# Mutating a nanobody against a RelE family toxin

Our target was a type II toxin-antitoxin system RelE family toxin from Roseobacteraceae, or possibly one domain of it.

Target sequence: MKFEILFRSAAMKQFQALSKTDQRLVAAKIDKLGEDASPAGSKKLKGHDSLWRIRSGSLRVVYLQPDSEGRIFILKIGNRGRIYRNL

Starting nanobody, numbered sequentially along its chain: QVQLVESGGGLVRTGGSLRLSCAASGSTSFIFNTKWYRQAPGLQREWIATIRLSGSVSYASSVEGRFTGSRENEETVYLYLNNLEPEDTAVYYCEVYDYYSGRRYWGQGTQVTVSS

The predicted pose of the binder on its target:
């Protein structure tokens, strides 16, 4: 992995609440972030300096671009309508 | 407080098979990324497989096609060693990266010995 992935506590709880099928699909997208912080289909969130998202079906994963130590923080996982609140 | 225990090593003949396990305990967190390494006497520790959060597996070329990794659940992964050769004789270690704490943990290792 080029980047170390770290889940914030909210993202960890949201991940654990997914079905096993959704966990596998979301995890596959997150695994790709460890190799490429801006994979195909990723999008920078407007109004935030380093905040990006990737999609897995109807689910979104909100994360930060790598810090100076090469760490990518996973901040939130959820459906489009709820995930952008409180950013 | 995460503890890792490898098991399933032993003595087998050439062409034999073993199933190694790496079991985590002492935490409520998921363990998302597990790597298998081995170290033969007098050699450097060698990466052999990575079992990712998704359950997908990558292999070193030296073991690809003979070894199969899988995730049983959050706490336990397996490494199936097939068509074993004397050159596979080593202590096999698992390393776990905890995506929540950012910490890495190592097990004590399990000895695999392949006789001709």
């Amino acid at each position: 992995m080029k980047f170390e992935i770290l889940f914030r506590s909210a993202a960890m709880k949201q991940f654990q609440a997914l079905s096993k099928t959704d966990q596998r699909l979301v995890a596959a997208k997150i695994d790709k972030l460890g190799e490429d912080a801006s994979p195909a289909g990723s999008k920078k969130l407007k109004g935030h300096d380093s905040l990006w998202r990737i999609r897995s079906g109807s689910l979104r994963v909100v994360y930060l671009q790598p810090d100076s130590e090469g760490r990518i923080f996973i901040l939130k996982i959820g459906n489009r309508g709820r995930i952008y609140r409180n950013l | 407080q995460v503890q890792l225990v490898e098991s399933g090593g032993g003595l087998v003949r050439t062409g034999g098979s073993l199933r190694l396990s790496c079991a985590a305990s002492g935490s409520t967190s998921f363990i998302f990324n597990t790597k298998w390494y081995r170290q033969a006497p007098g050699l450097q520790r060698e990466w052999i497989a990575t079992i990712r959060l998704s359950g997908s597996v990558s292999y070193a070329s030296s073991v690809e096609g003979r070894f199969t990794g899988s995730r049983e659940n959050e706490e336990t992964v397996y490494l199936y060693l097939n068509n074993l050769e004397p050159e596979d004789t080593a202590v096999y270690y698992c390393e776990v990266y905890d995506y929540y704490s950012g910490r890495r943990y190592w097990g004590q290792g399990t000895q695999v010995t392949v006789s001709s």

None of these binders was made or tested, so every structure and outcome here is a computed prediction.

## Y97R and Y100R

We began in CDR3 with Y97R and Y100R, a variant that behaved in the predictions as a severely compromised binder. The binder's Y97 had hydrogen-bonded to the backbone of target I5, and its Y100 had rested against target S9 and M12. With both arginines present, no reliable pose emerged, and we could not separate their effects. The starting sequence remained the working design.

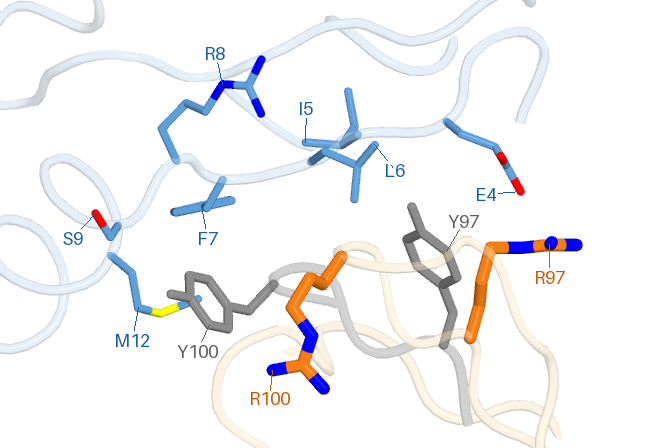
Y97R and Y100R laid onto the earlier pose near target I5, S9 and M12, with old side chains gray, new ones orange and target residues blue. Throughout, dashed lines are the polar contacts of just the one model drawn; the discussion ignores those that don't recur across predictions.

## S29L and Y97K

With S29L and Y97K, one would expect the nanobody to bind more tightly, and this became the working design. In CDR3, K97 kept the hydrogen bond to the target's I5 backbone and added a salt bridge to target E4, while binder Y100 gained contact with target R8. Position 29, in CDR1, made no lasting contact before or after. The new charge pair is the tempting explanation, but the mutations were not tried separately.

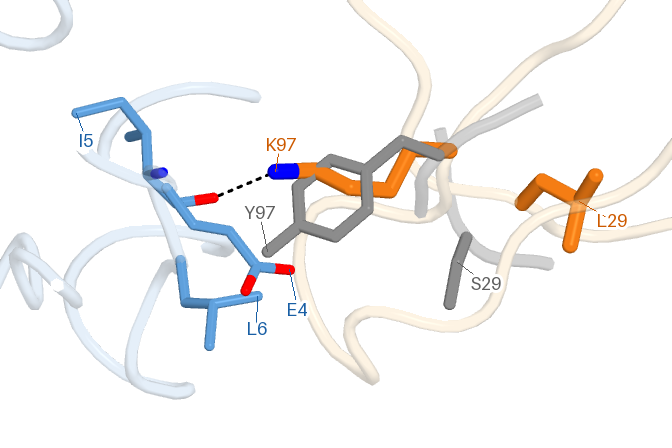
S29L and Y97K, with target E4, I5 and L6.

## F32R, R52Y and S54Q

Next came F32R in CDR1, with R52Y and S54Q in CDR2. The working design was predicted to remain by far the better binder. Its F32 had lain against target F7, F15 and A27, its R52 had grazed target D31, and its S54 had sat against target A28. The variant could not be placed with confidence. Arginine probably suited that nonpolar patch poorly, though any of the mutations could have contributed.

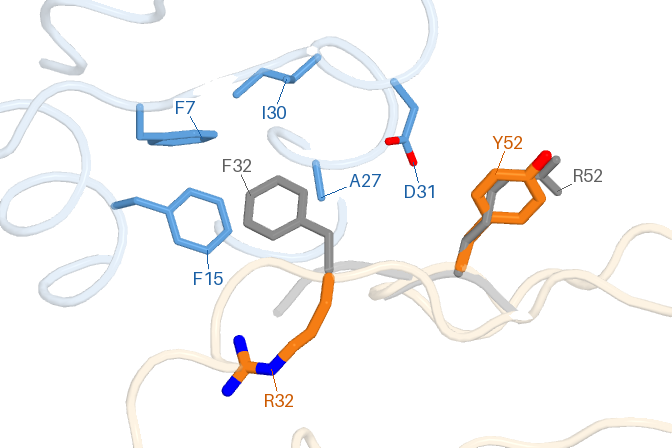
F32R and R52Y laid onto the earlier pose near target F7, F15, A27 and D31.

## N33H, K97H and Y99W

Together, N33H, K97H and Y99W rendered the modelled binder much less sticky. Each replaced a residue with a polar contact: N33 in CDR1 had hydrogen-bonded to target D31, K97 had held target E4 and I5, and Y99 in CDR3 had paired backbones with target F7 while lying against I5 and F7. Histidine, shorter and mostly neutral, is a poor substitute for lysine in a salt bridge, but without a dependable pose we could not assign blame.

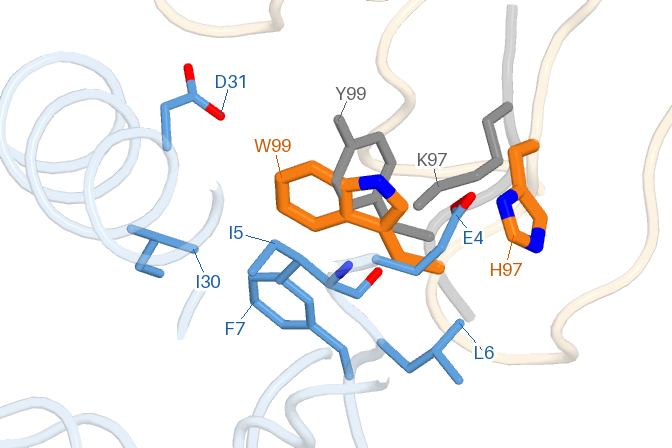
Y99W and K97H, with target E4, I5 and F7.

## Y100R

On its own, Y100R behaved as a compromised binder in the calculations. The tyrosine had spread across target R8, S9 and M12, whereas the arginine only hydrogen-bonded to S9. Elsewhere, binder S54 gained hydrogen bonds to target D31, but binder F30, F32 and N33 lost their respective contacts with target F7, A27 and D31. In this setting, the new bonds apparently did not repay the lost packing.

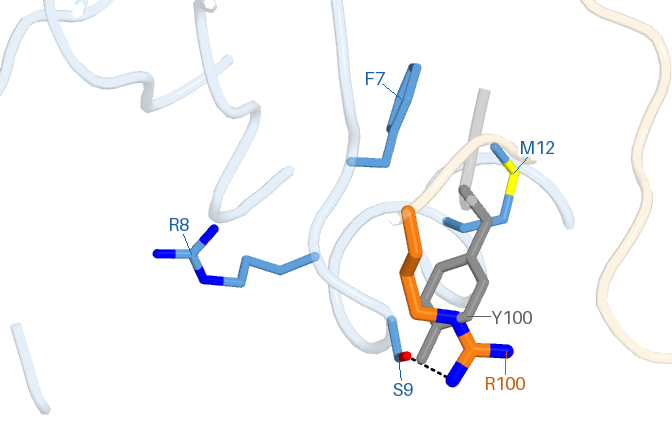
Y100R, with target R8, S9 and M12.

## D98S

One would expect the D98S variant to bind far more weakly than the working design. Aspartate and serine alike only brushed target L6, and the losses lay elsewhere. The salt bridge from framework E74 to target K20 disappeared, as did binder K97's bond to target I5 and binder Y100's contact with target R8. Perhaps the mutation changed how CDR3 sat among these particular neighbors.

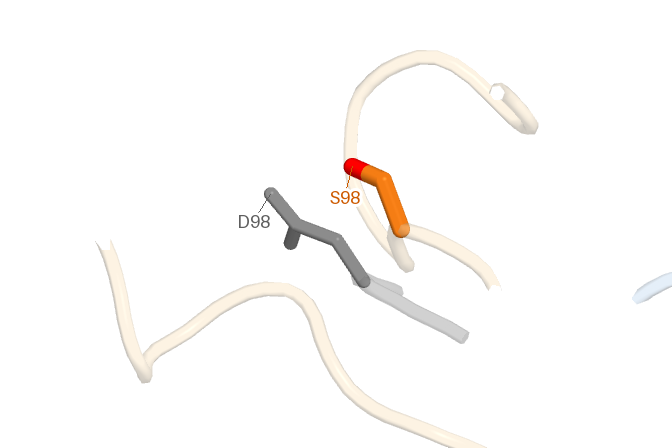
D98S, with no target residue close enough to be drawn.

## I31M

Against the CDR1 mutation I31M, the working design was again predicted to be much the better binder. Neither side chain held a steady contact with the target. Nearby, binder F30 came away from target F7 and F15, and binder F32 traded target A27 for M12, while S54 gained contacts with target A27 and D31. We might infer that CDR1 lost packing that methionine, in this pose, did not replace.

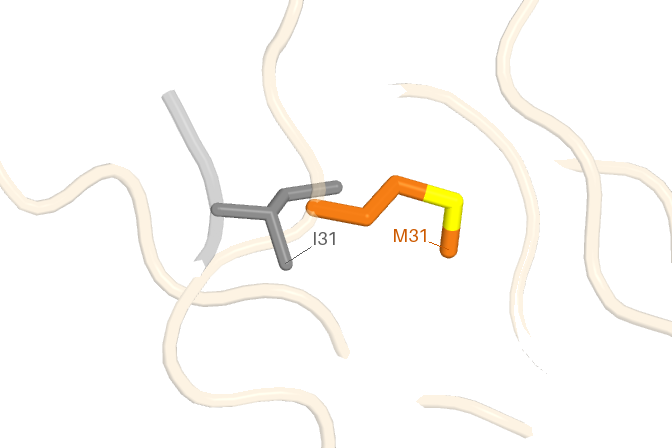
I31M, with no target residue near enough to appear.

## S54P, D98N and Y99D

The combination of S54P, D98N and Y99D made the binder far less sticky in the model, leaving no trustworthy pose. Previously, S54 had touched target A28, D98 had skimmed target L6, and Y99 had covered target I5 and F7. Proline restricts the backbone, and aspartate would bring a charge to a nonpolar surface. Either could have hurt, but this step isolated neither.

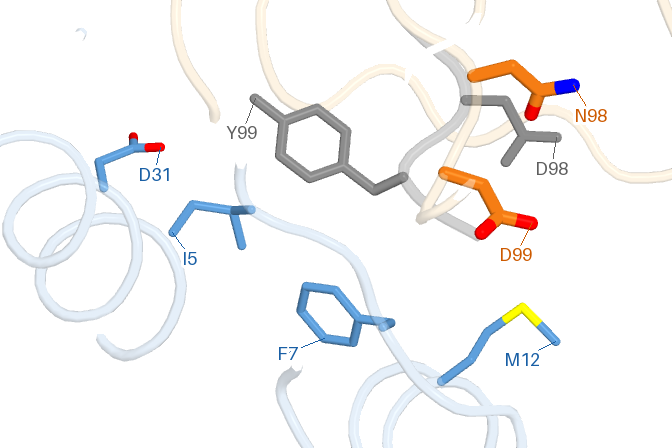
Y99D and D98N laid onto the earlier pose near target I5, F7, M12 and D31.

## S101T

Variant S101T behaved as an improved binder in the predictions and became the working design. This CDR3 position made only glancing contact with target L6, as serine or as threonine. Threonine's branched side chain may have steadied the loop, but the contacts do not explain the gain.

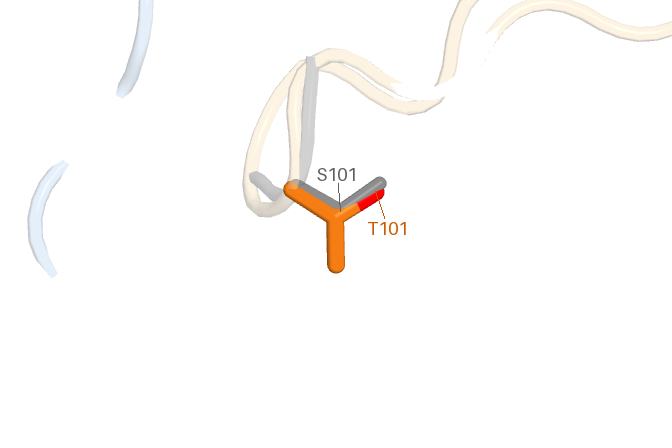
S101T, with no target residue within drawing distance.

## I31M, D98S and Y100R

With I31M, D98S and Y100R together, one would expect tighter binding, and we carried all three forward. Each had been unfavorable alone, before S101T was present. Now the pose shifted, and M31 settled against target F7, M12 and F15. R100 lay against target M12, without the tyrosine's reach to R8 and S9, and S98 still just brushed target L6.

In CDR2, L53 gained packing with target F7 and I30 and a backbone hydrogen bond to target D31. Meanwhile, binder F30 left target F7 and M12, and binder F32 left F7. Flexible, nonpolar methionine seems to have suited the patch in this new arrangement, but the credit belongs to the combination.

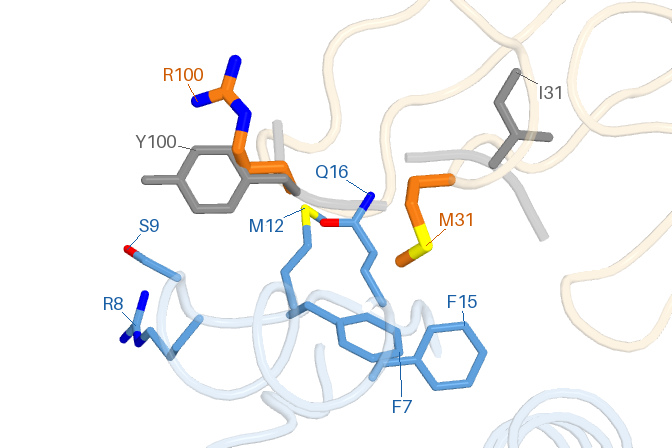
Y100R and I31M, with target F7, S9, M12 and F15.

## F30Y and S56M

Faced with F30Y in CDR1 and S56M in CDR2, the working design was predicted to stay far ahead. F30 had rested on target F15, but the tyrosine lay against target Q16 and hydrogen-bonded to it. M56 lost serine's faint contact with target D31. Binder M31 also left target F7, M12 and F15, although binder F32 and Y99 picked up M12. The added hydroxyl may have drawn CDR1 off its nonpolar patch, though S56M could share the blame.

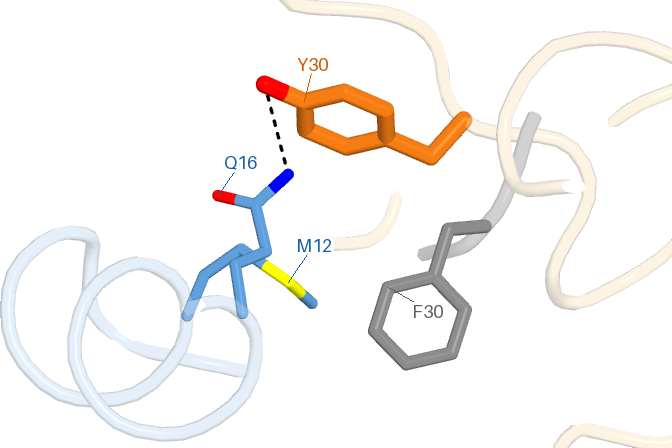
F30Y near target M12 and Q16, with the old binder laid onto the new pose.

## Y99H

Y99H left the modelled binder much less sticky. Histidine kept the backbone hydrogen bond and the packing with target F7, but touched target M12 in place of I5. Binder M31 lost target F7, and binder E74 lost its salt bridge to target K20. The smaller, more polar ring apparently could not stand in for tyrosine along this strand.

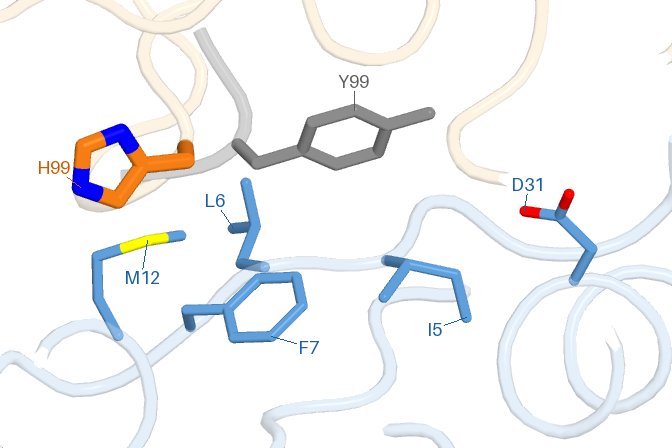
Y99H, with target I5, F7 and M12.

## L53E

Variant L53E behaved as a badly compromised binder in the calculations, with no credible pose. This CDR2 leucine had nestled among target F7, F15, A27 and I30, its backbone hydrogen-bonded to target D31. Glutamate would put a negative charge into that hydrophobic pocket, beside an aspartate, which probably accounts for the loss.

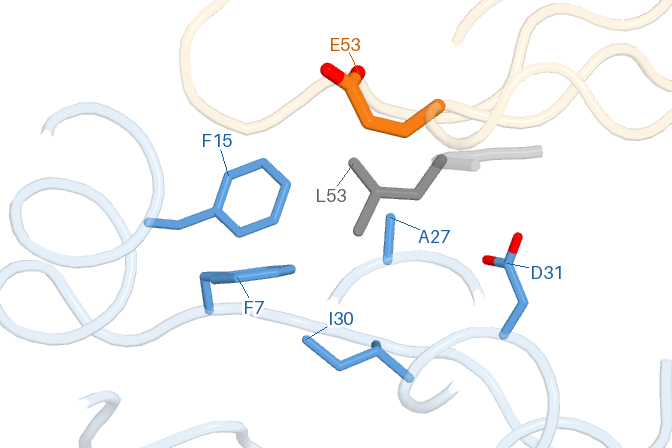
L53E laid onto the earlier pose near target F7, F15, A27, I30 and D31.

## R52K and S58K

One would expect the CDR2 variant carrying R52K and S58K to bind about as tightly as the working design, which we kept. K52 still lay against target D31 but lost arginine's contact with target M1. K58 just reached target E35, where serine had made no steady contact. These peripheral changes seemed either to matter little or to cancel out.

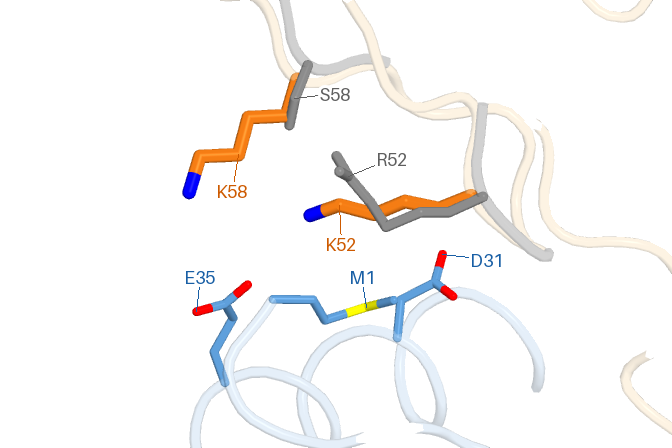
R52K and S58K, with target M1, D31 and E35.

## F30G, M31P and R52G

Compared with F30G, M31P and R52G together, the working design was predicted to be the better binder. G30 gave up target F15, and P31 kept target M12 but lost F7 and F15. G52 only grazed target M1 and D31, where arginine had packed. Binder S56 gained a hydrogen bond to target D31, but the smaller side chains probably left too much surface uncovered.

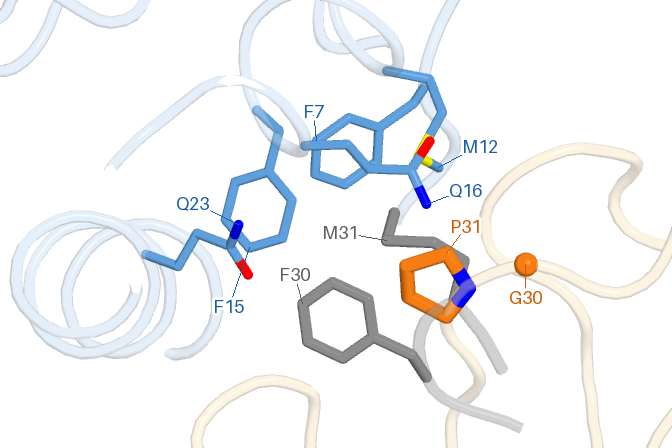
M31P and F30G, with target F7, M12 and F15.

## S56D

S56D rendered the binder far less sticky in the model. Serine had sat at the edge of target D31, and aspartate made no stable contact. Repulsion between the acidic side chains is plausible, although so faint a lost contact hardly explains the size of the drop.

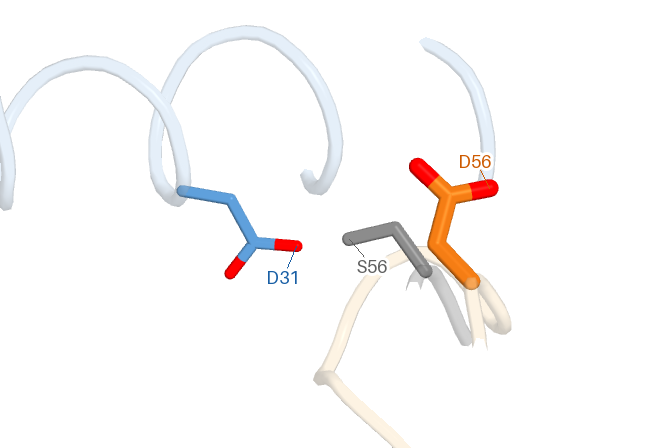
S56D, with target D31.

## Y99S

In the predictions, Y99S behaved as a greatly compromised binder. Serine preserved the backbone hydrogen bond with target F7 but lost the packing against I5 and F7. Binder M31 withdrew from target F7, M12 and F15, while binder F30 moved onto F7 and M12. As with histidine, backbone pairing was apparently not enough, and tyrosine may also have helped hold CDR1 in place.

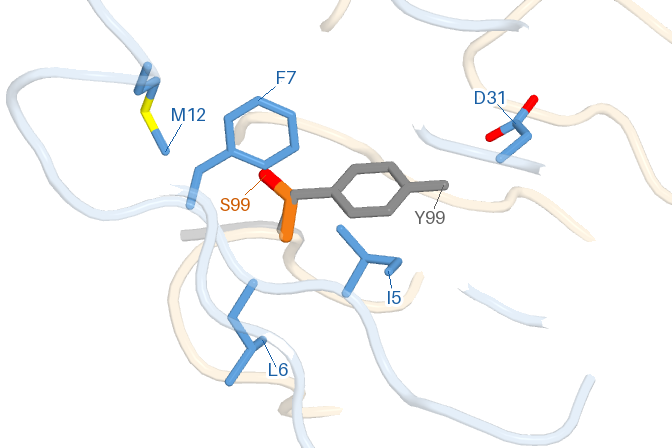
Y99S, with target I5, F7 and M12.

## L53I and Y99R

With L53I and Y99R, one would expect much weaker binding. R99 kept tyrosine's contacts with target I5 and F7 and even added a salt bridge to target D31. However, I53 touched only target A27 and D31, losing the rest of leucine's pocket and its backbone bond. Binder S54 lost target A27 and its backbone bond to D31, and binder K97 lost packing with target E4. Isoleucine's branching may have fitted poorly, but neither mutation was tried alone.

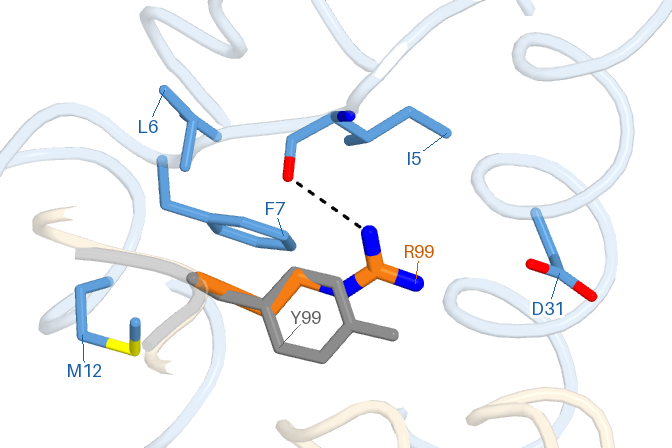
Y99R, with target I5, F7 and D31.

## The resulting design and the target's preferences

The best design overall carried S29L, I31M, Y97K, D98S, Y100R and S101T. It had a confidently modelled interface and was predicted to bind far better than the starting nanobody.

Final sequence: QVQLVESGGGLVRTGGSLRLSCAASGSTLFMFNTKWYRQAPGLQREWIATIRLSGSVSYASSVEGRFTGSRENEETVYLYLNNLEPEDTAVYYCEVKSYRTGRRYWGQGTQVTVSS

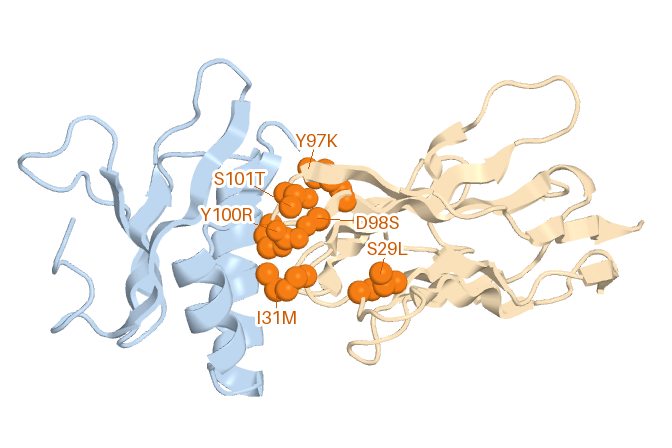
The whole final complex, with the target pale blue, the binder pale orange and side chains that differ from the start as orange spheres.

So what did this target want? The predictions favored nonpolar cover for the surface formed by its strand residue F7 and its helical residues M12, F15, A27 and I30. The binder supplied that with phenylalanine at 30, methionine at 31 and leucine at 53. Along the target's strand, they favored tyrosine at binder position 99, combining backbone pairing with packing on I5 and F7.

Around this core, the favored design placed K97 against target E4 and framework E74 against target K20. Its small, polar S54 and the backbone of L53 hydrogen-bonded to target D31. Binder position 52 appeared to accept either arginine or lysine, and threonine was preferred to serine at 101.

The predictions argued against acidic residues at binder positions 53 and 56, near target D31, against histidine or serine at 99, and against new polar contacts that came at the cost of core packing. They favored M31, S98 and R100 as a set, in a design carrying T101, so those mutations are best judged together.